Q: The target is the regulator of nucleoside diphosphate kinase from Verrucomicrobiota.

Target sequence: MPTTLSPLYITRNDHTQLRLLVSALSPSGGSATIDRLRGELDRATVIDPAALPADIVSLGAHVKIEDLYTGEIEEYQLTLPEQADIGAGRLSILTPVGTALIGYRTGDIVEWPTPGGIRRLKIHAVTPRAAAAAASPHPKPARV

Starting minibinder: SKEEMKEVKKLIKEFGGNLSDSGKKVVEKLFEIALKNLDEVKEKGMTPQKIIELNEDLLKDYSDEEKKLIKITFATIWDNLPVFQ

Backbone model:
Amino acid sequence: MPTTLSPLYITRNDHTQLRLLVSALSPSGGSATIDRLRGELDRATVIDPAALPADIVSLGAHVKIEDLYTGEIEEYQLTLPEQADIGAGRLSILTPVGTALIGYRTGDIVEWPTPGGIRRLKIHAVTPRAAAAAASPHPKPARV
Amino acid sequence: SKEEMKEVKKLIKEFGGNLSDSGKKVVEKLFEIALKNLDEVKEKGMTPQKIIELNEDLLKDYSDEEKKLIKITFATIWDNLPVFQ
């Protein structure tokens, strides 16, 4: 067996939505962030949403992460750019950190370059929005 | 600041590939406004959506498709500018 990269799983719905986003913002490439996301979409195993393991990061998921350099632990909801608000804990998929998280699972360590070097984040916990909605039988009037 | 606007213009090249020239100028103007008022933006925790809401007149003559592209481009660049994080 060759040395393997961590498996990357993206739901069919997210894969379609993220392809449209990439096409809208940088159809010909040249963006480091978008080129990374495009590469992840190309190599991802595309699965049905109902088959997605609960510990894999998807759009709308809540993710607990540790910065392995500082030891800081933070929680974010991974969102589309127009829904992002870092002060409210909503992290855009189209940031270096957001792009690095999609499709990975609890226990994975993801990396991205910064001017200060390679940063490493460990994924401690994932709560997917679809799994949270499926587990909650009482309806809420405004959202989730 | 001229350094921050240089970074904005770089990011417009990166994320704004489907914008018209006039749409790119609207994005630049929105950032000029946000940066001119940076102290208030940071103090109130303002979002790119709030900046657009307060400046909707800049978008009034664009189609719904072009407005959407301006908004998502502005938000994407905002999320990648350290000064707003």
């Amino acid at each position: 067996m060759p040395t393997t990269l961590s498996p990357l799983y993206i739901t069919r719905n997210d894969h379609t939505q993220l392809r449209l986003l990439v096409s809208a913002l940088s159809p010909s490439g040249g963006s480091a962030t978008i080129d990374r996301l495009r590469g992840e979409l190309d190599r991802a195993t595309v699965i049905d949403p109902a088959a997605l393991p609960a510990d894999i990061v998807s759009l709308g998921a809540h993710v607990k992460i540790e910065d392995l350099y500082t030891g800081e632990i933070e929680e974010y909801q991974l969102t589309l750019p127009e829904q992002a608000d870092i002060g409210a804990g909503r992290l855009s998929i189209l940031t270096p950190v957001g792009t690095a998280l999609i499709g990975y699972r609890t226990g994975d360590i993801v990396e991205w370059p910064t001017p200060g070097g390679i940063r490493r984040l460990k994924i401690h916990a994932v709560t997917p929005r679809a799994a949270a909605a499926a587990a909650s039988p009482h309806p809420k009037p405004a959202r989730v | 600041s001229k350094e921050e606007m240089k970074e904005v213009k770089k990011l417009i090249k990166e994320f704004g590939g489907n914008l018209s020239d006039s749409g790119k100028k609207v994005v630049e103007k929105l950032f000029e406004i946000a940066l001119k008022n940076l102290d208030e933006v940071k103090e109130k925790g303002m979002t790119p959506q709030k900046i657009i809401e307060l400046n909707e007149d800049l978008l009034k003559d664009y189609s719904d498709e072009e407005k959407k592209l301006i908004k998502i481009t502005f938000a994407t660049i905002w999320d990648n500018l350290p000064v707003f994080q």

A: All structures and binding outcomes here are computational predictions, and none has been measured.

Q: What happens with F to I at position 15 of the binder, together with K to R at position 68?

A: The pair is predicted to be deleterious. In the parent sequence, F15 in helix 1 rests against target I34, while K68 in helix 4 only grazes target E82. The mutant cannot be placed reliably on the target, and neither mutation can be singled out as the cause.

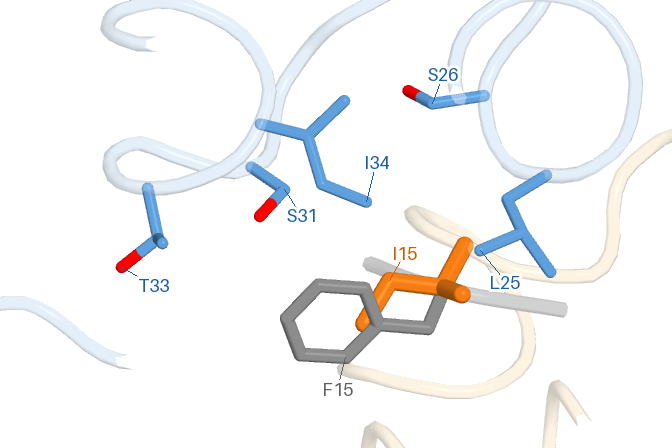
F to I at position 15 near target L25, T33 and I34, with the old side chain gray, the new one orange and target residues blue. Throughout, dashed lines are the polar contacts of just the one model drawn; a bond that most other predictions lack is treated as absent in the text.

Q: And N to F at position 18?

A: That is predicted to be strongly deleterious. The binder's loop residue N18 hydrogen-bonds to the backbone of target S23 and A24 and lies against P27. A phenyl ring cannot make those bonds, which may be why no dependable binding arrangement emerges.

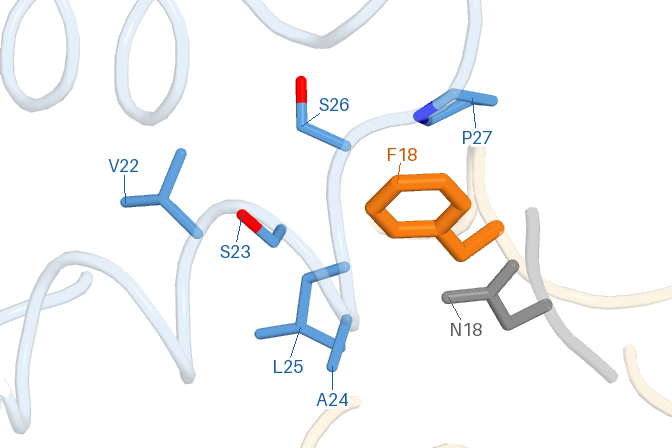
N to F at position 18, beside target S23, A24 and P27.

Q: What about E to Y at position 14?

A: The prediction is strongly deleterious. E14, in the binder's helix 1, touches target S31 and hydrogen-bonds to it. A bulky ring may suit that polar spot poorly, though the mutant's placement is too uncertain to tell.

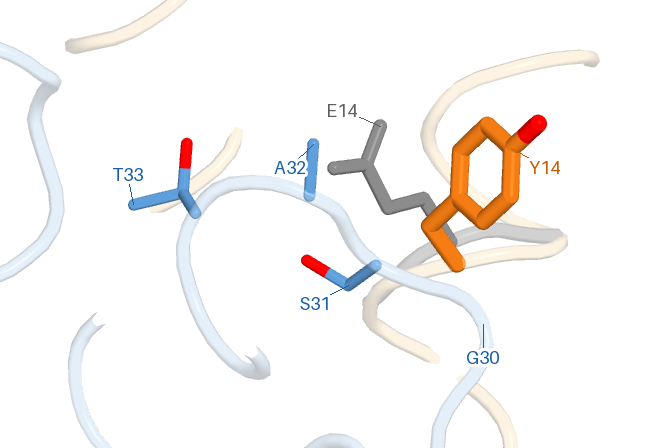
E to Y at position 14, overlaid on the parent's pose near target S31 and T33.

Q: How does N to T at position 80 fare?

A: It too is predicted to be strongly deleterious. From helix 4, the binder's N80 hydrogen-bonds to the backbone of target L94. The mutant has no reliable pose; perhaps the shorter, branched threonine cannot reach that backbone.

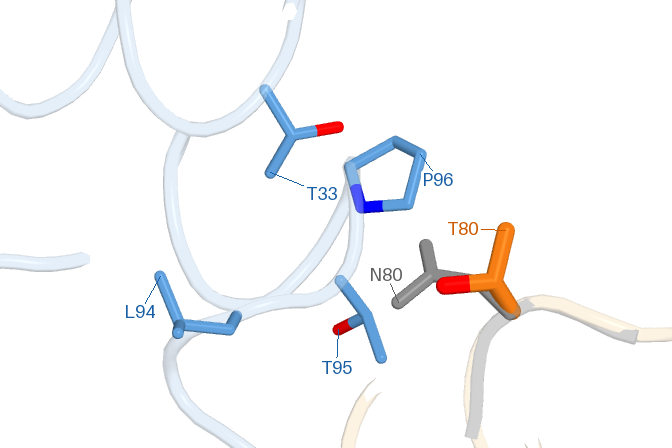
N to T at position 80, overlaid on the parent's pose near target L94 and T95.

Q: What does I to K at position 72 do?

A: A strongly deleterious effect is predicted. I72 in helix 4 sits against target L21 and E82. Lysine could in principle pair with the glutamate, but no convincing complex forms, possibly because burying a charge beside the leucine is costly.

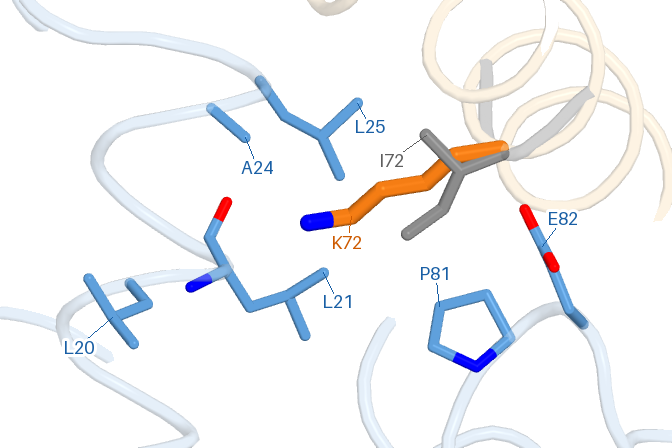
I to K at position 72, overlaid on the parent's pose near target L21 and E82.

Q: And I to L at position 72?

A: This is predicted to be beneficial, and the mutant becomes the parent sequence. L72 keeps target L21 and E82 and adds L25 and P81, while the binder's A75 now meets target E82. Moving the side chain's branch point outward seems to fit this largely nonpolar patch better.

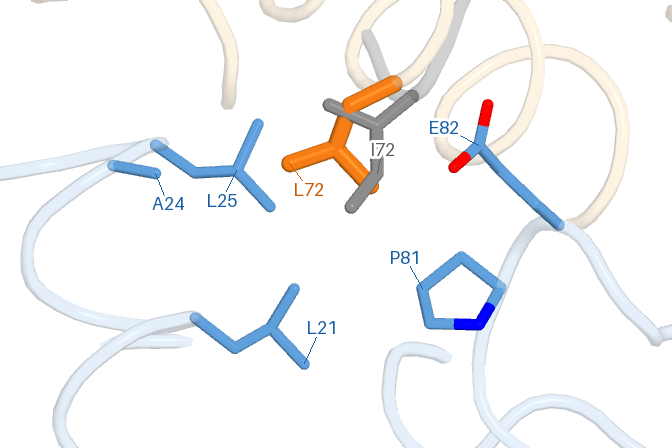
I to L at position 72, among target L21, L25, P81 and E82.

Q: What about D to T at position 79?

A: It is predicted to be neutral, so D79 stays. Either residue at this helix 4 site leans on target S92. New packing of the binder's Q49 against target E82, and its A75 against target P81, brings no clear advantage.

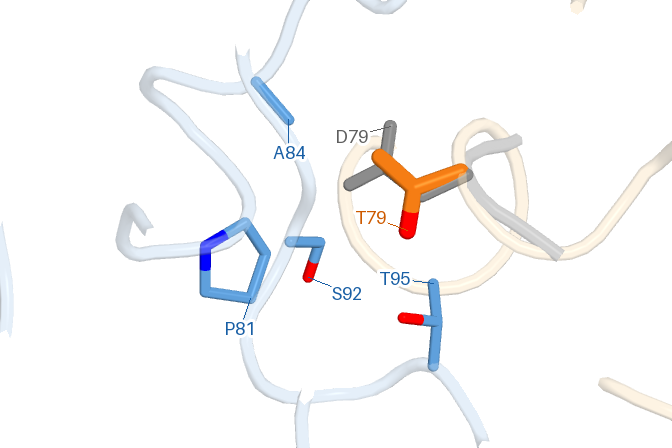
D to T at position 79, near target P81, A84 and S92.

Q: How about L to Y at position 72?

A: Tyrosine is predicted to be strongly deleterious. The parent's leucine nestles among target L21, L25, P81 and E82, whereas the mutant finds no trustworthy position. The large ring with its polar tip may not fit there.

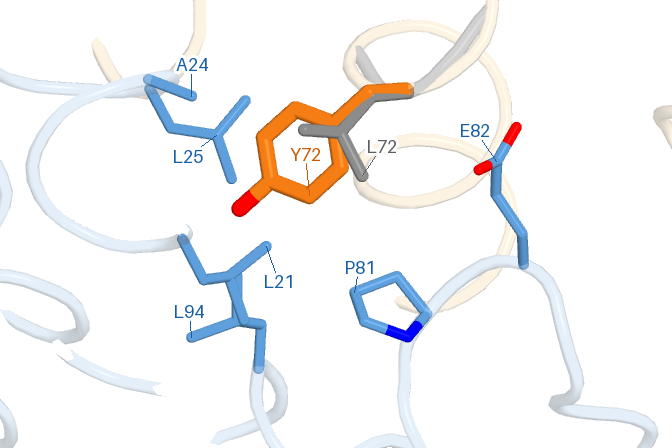
L to Y at position 72, overlaid on the parent's pose near target L21, L25 and E82.

Q: What comes of F to L at position 15 with K to G at position 71?

A: Together they are predicted to be strongly deleterious. The binder's L15 keeps target I34 and adds L25, but its E14 stops packing against target S31. G71 loses lysine's faint touch on target E82, and glycine may loosen helix 4. Some packing is gained elsewhere, and this mutant alone cannot apportion the blame.

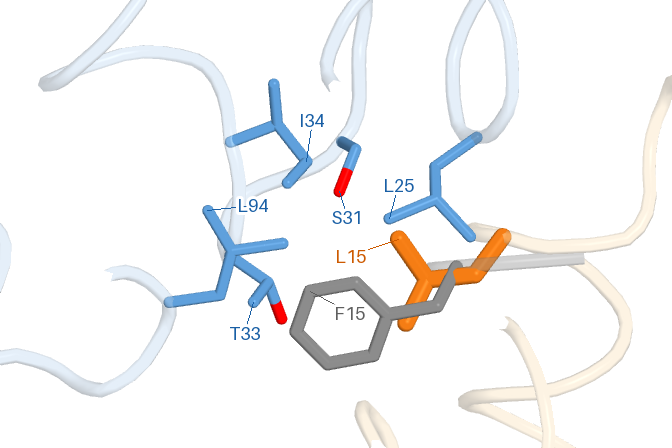
F to L at position 15 in the double mutant, near target L25, S31 and I34.

Q: And F to L at position 15 by itself?

A: It is still predicted to be strongly deleterious, even without the glycine. L15 continues to touch target I34, but the binder's N80 and Q85 lose their packing against target T95 and I86, as other contacts appear. These exchanges don't readily explain the size of the effect; the aromatic ring may help seat the binder.

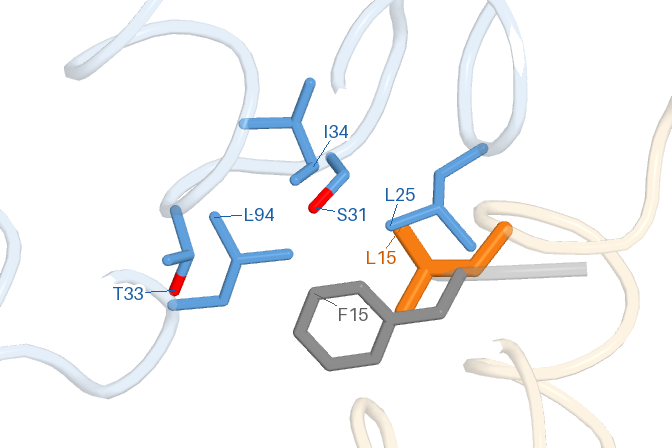
F to L at position 15, near target L25, T33 and I34.

Q: What about L to D at position 69?

A: The predicted effect is strongly deleterious. L69 in helix 4 covers target A24, while aspartate holds no lasting contact. The binder shifts, and its N18 loses the hydrogen bonds to target S23 and A24. A charge probably suits this small nonpolar contact poorly.

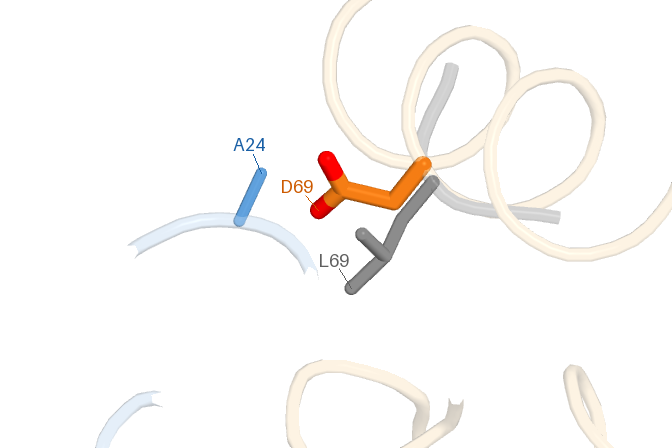
L to D at position 69, with target A24.

Q: How does D to Q at position 79 turn out?

A: It is predicted to be deleterious. Q79 keeps the contact with target S92, adds packing against P81 and A84, and hydrogen-bonds to S92 and the P81 backbone. The binder's A75 loses target E82, but overall the contacts don't account for the decline.

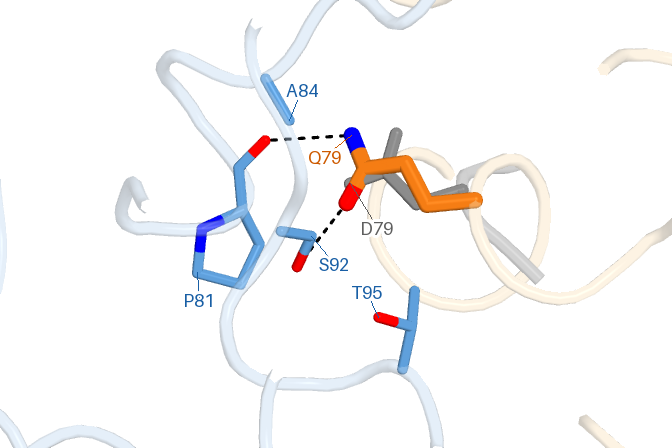
D to Q at position 79, near target P81, A84 and S92.

Q: And D to H at position 79?

A: Histidine is predicted to be beneficial and joins L72 in the parent sequence. It retains target S92, lies against A84 and hydrogen-bonds to that residue's backbone. Since threonine and glutamine also remove the negative charge, the gain more likely reflects the ring's shape and this particular bond.

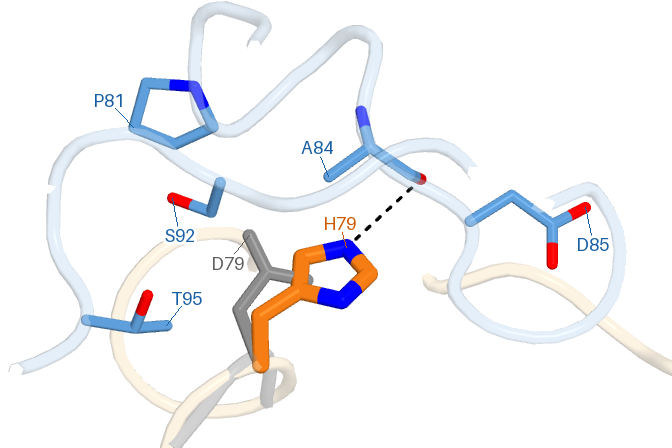
D to H at position 79, near target A84, D85 and S92.

Q: What does N to E at position 80 give?

A: A strongly deleterious prediction. The parent's N80 bonds to the backbone of target L94 and touches T95, while the mutant's pose is uncertain. Glutamate, like threonine, lacks the side-chain amide that this site appears to prefer.

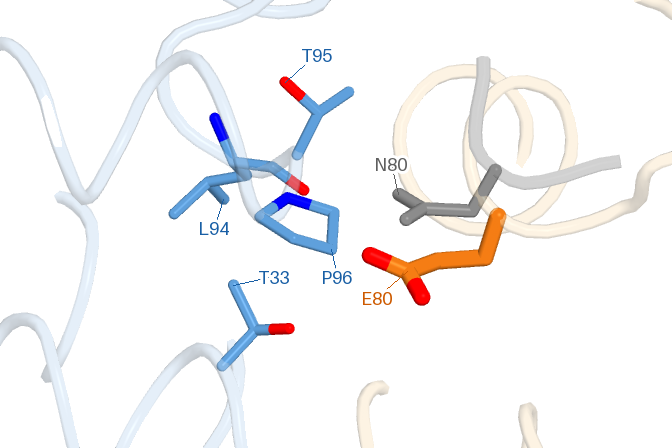
N to E at position 80, near target L94, T95 and P96.

Q: What about Q to D at position 49 plus L to K at position 72?

A: This combination is predicted to be strongly deleterious. Q49 in helix 3 hydrogen-bonds to the backbone of target E82, and the binder's L72 occupies the nonpolar patch. The mutant has no credible placement. Lysine's earlier result suggests it could be enough, leaving the aspartate's effect unknown.

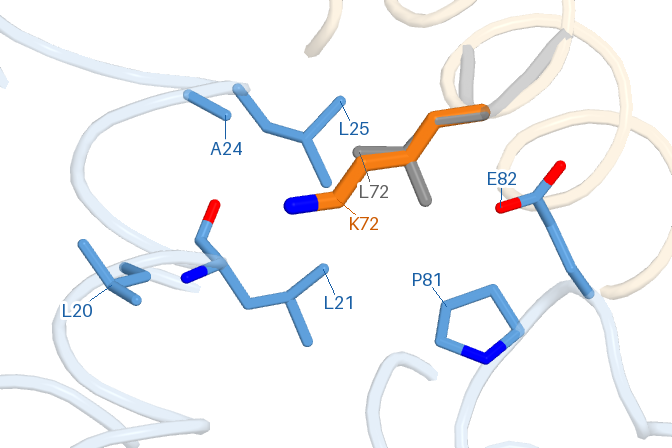
L to K at position 72, overlaid on the parent's pose near target L21, L25 and E82.

Q: And L to V at position 69 with A to I at position 75?

A: The pair is predicted to be beneficial, and both enter the parent sequence. In helix 4, V69 only brushes target A24, while I75 reaches target P81 as well as E82. The binder's E14 gains hydrogen bonds to target S31 and T33, though its G17, N18 and L72 lose links to target L25, S23 and P81, respectively. Isoleucine may fill spare room, but neither mutation is tested alone.

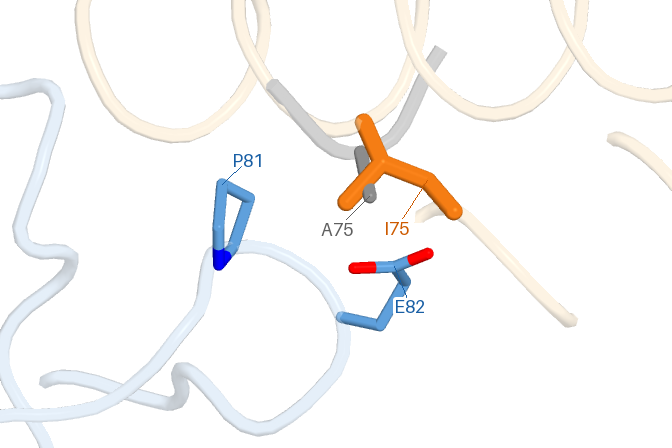
A to I at position 75, beside target P81 and E82.

Q: How about N to H at position 18?

A: That is predicted to be deleterious. H18 still lies against target A24, L25 and P27, but the hydrogen bonds to the backbone of A24 and L25 disappear. As with phenylalanine, a ring seems a poor substitute for asparagine's bonding.

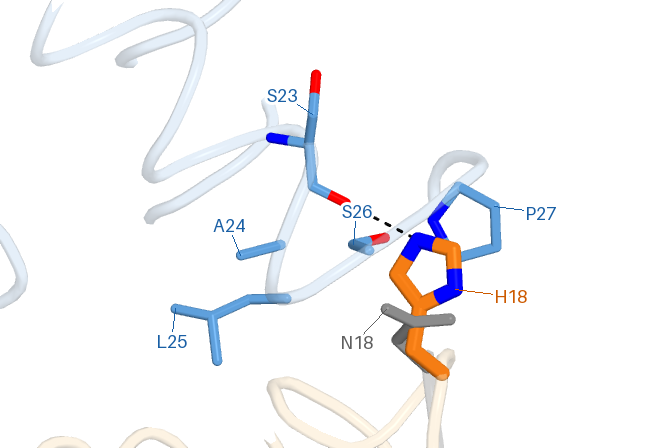
N to H at position 18, near target A24, L25 and P27.

Q: What happens with F to M at position 15 and L to W at position 72?

A: They are predicted to be strongly deleterious. The parent's F15 contacts target T33 and I34, and its L72 contacts target L21, L25 and E82. The mutant cannot be positioned with confidence. Losing the ring at 15 and crowding at 72 are both plausible causes.

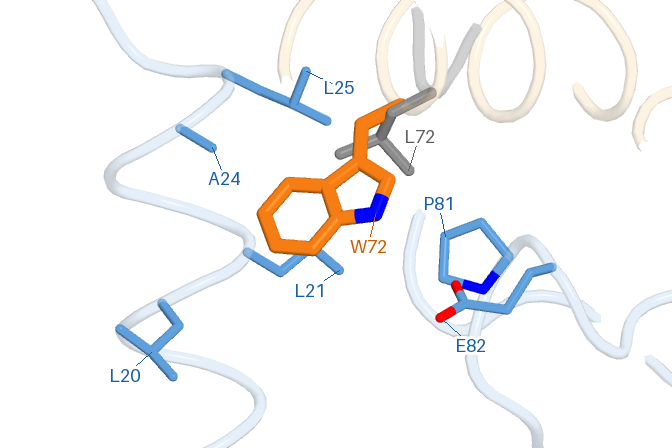
L to W at position 72, near target L21, L25 and E82.

Q: Which design is best overall?

A: The one combining L to V at position 69, I to L at position 72, A to I at position 75 and D to H at position 79. Its interface is modelled with confidence, and its predicted binding is far better than the starting design's.

Its sequence: SKEEMKEVKKLIKEFGGNLSDSGKKVVEKLFEIALKNLDEVKEKGMTPQKIIELNEDLLKDYSDEEKKVIKLTFITIWHNLPVFQ

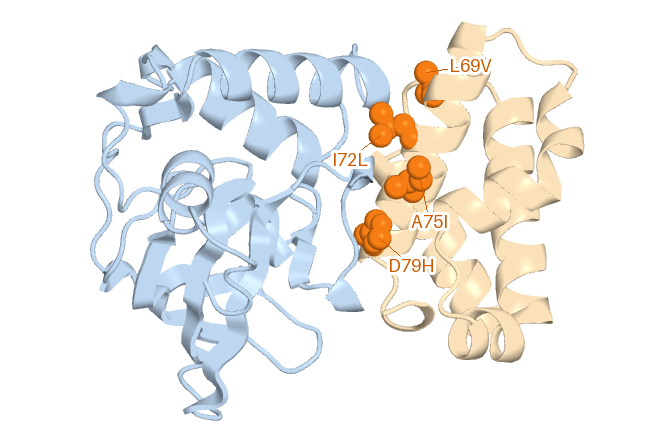
The whole final complex, with the target pale blue, the binder pale orange and side chains that differ from the start as orange spheres.

Q: So what does this target want from a binder?

A: The predictions favor a helix 4 with medium-sized aliphatic side chains: leucine at 72 against target L21, L25 and E82, and isoleucine at 75, tested only alongside valine at 69, against target P81 and E82. They also favor phenylalanine at 15 against target T33 and I34, and histidine at 79 against target A84.

Around that core, they favor polar residues that bond to the target's backbone: the binder's E14 to target T33, N18 to target A24 and L25, and N80 to target L94. The binder's Q49 bonds to target E82, its T76 touches target L25 and L94, and its Q85 touches target I86, though none of these is varied alone.

The predictions argue against lysine or large rings at 72, aspartate at 69, leucine at 15, tyrosine at 14, and replacing the asparagine at 18 or 80. As glutamine at 79 shows, extra contacts alone need not improve predicted binding.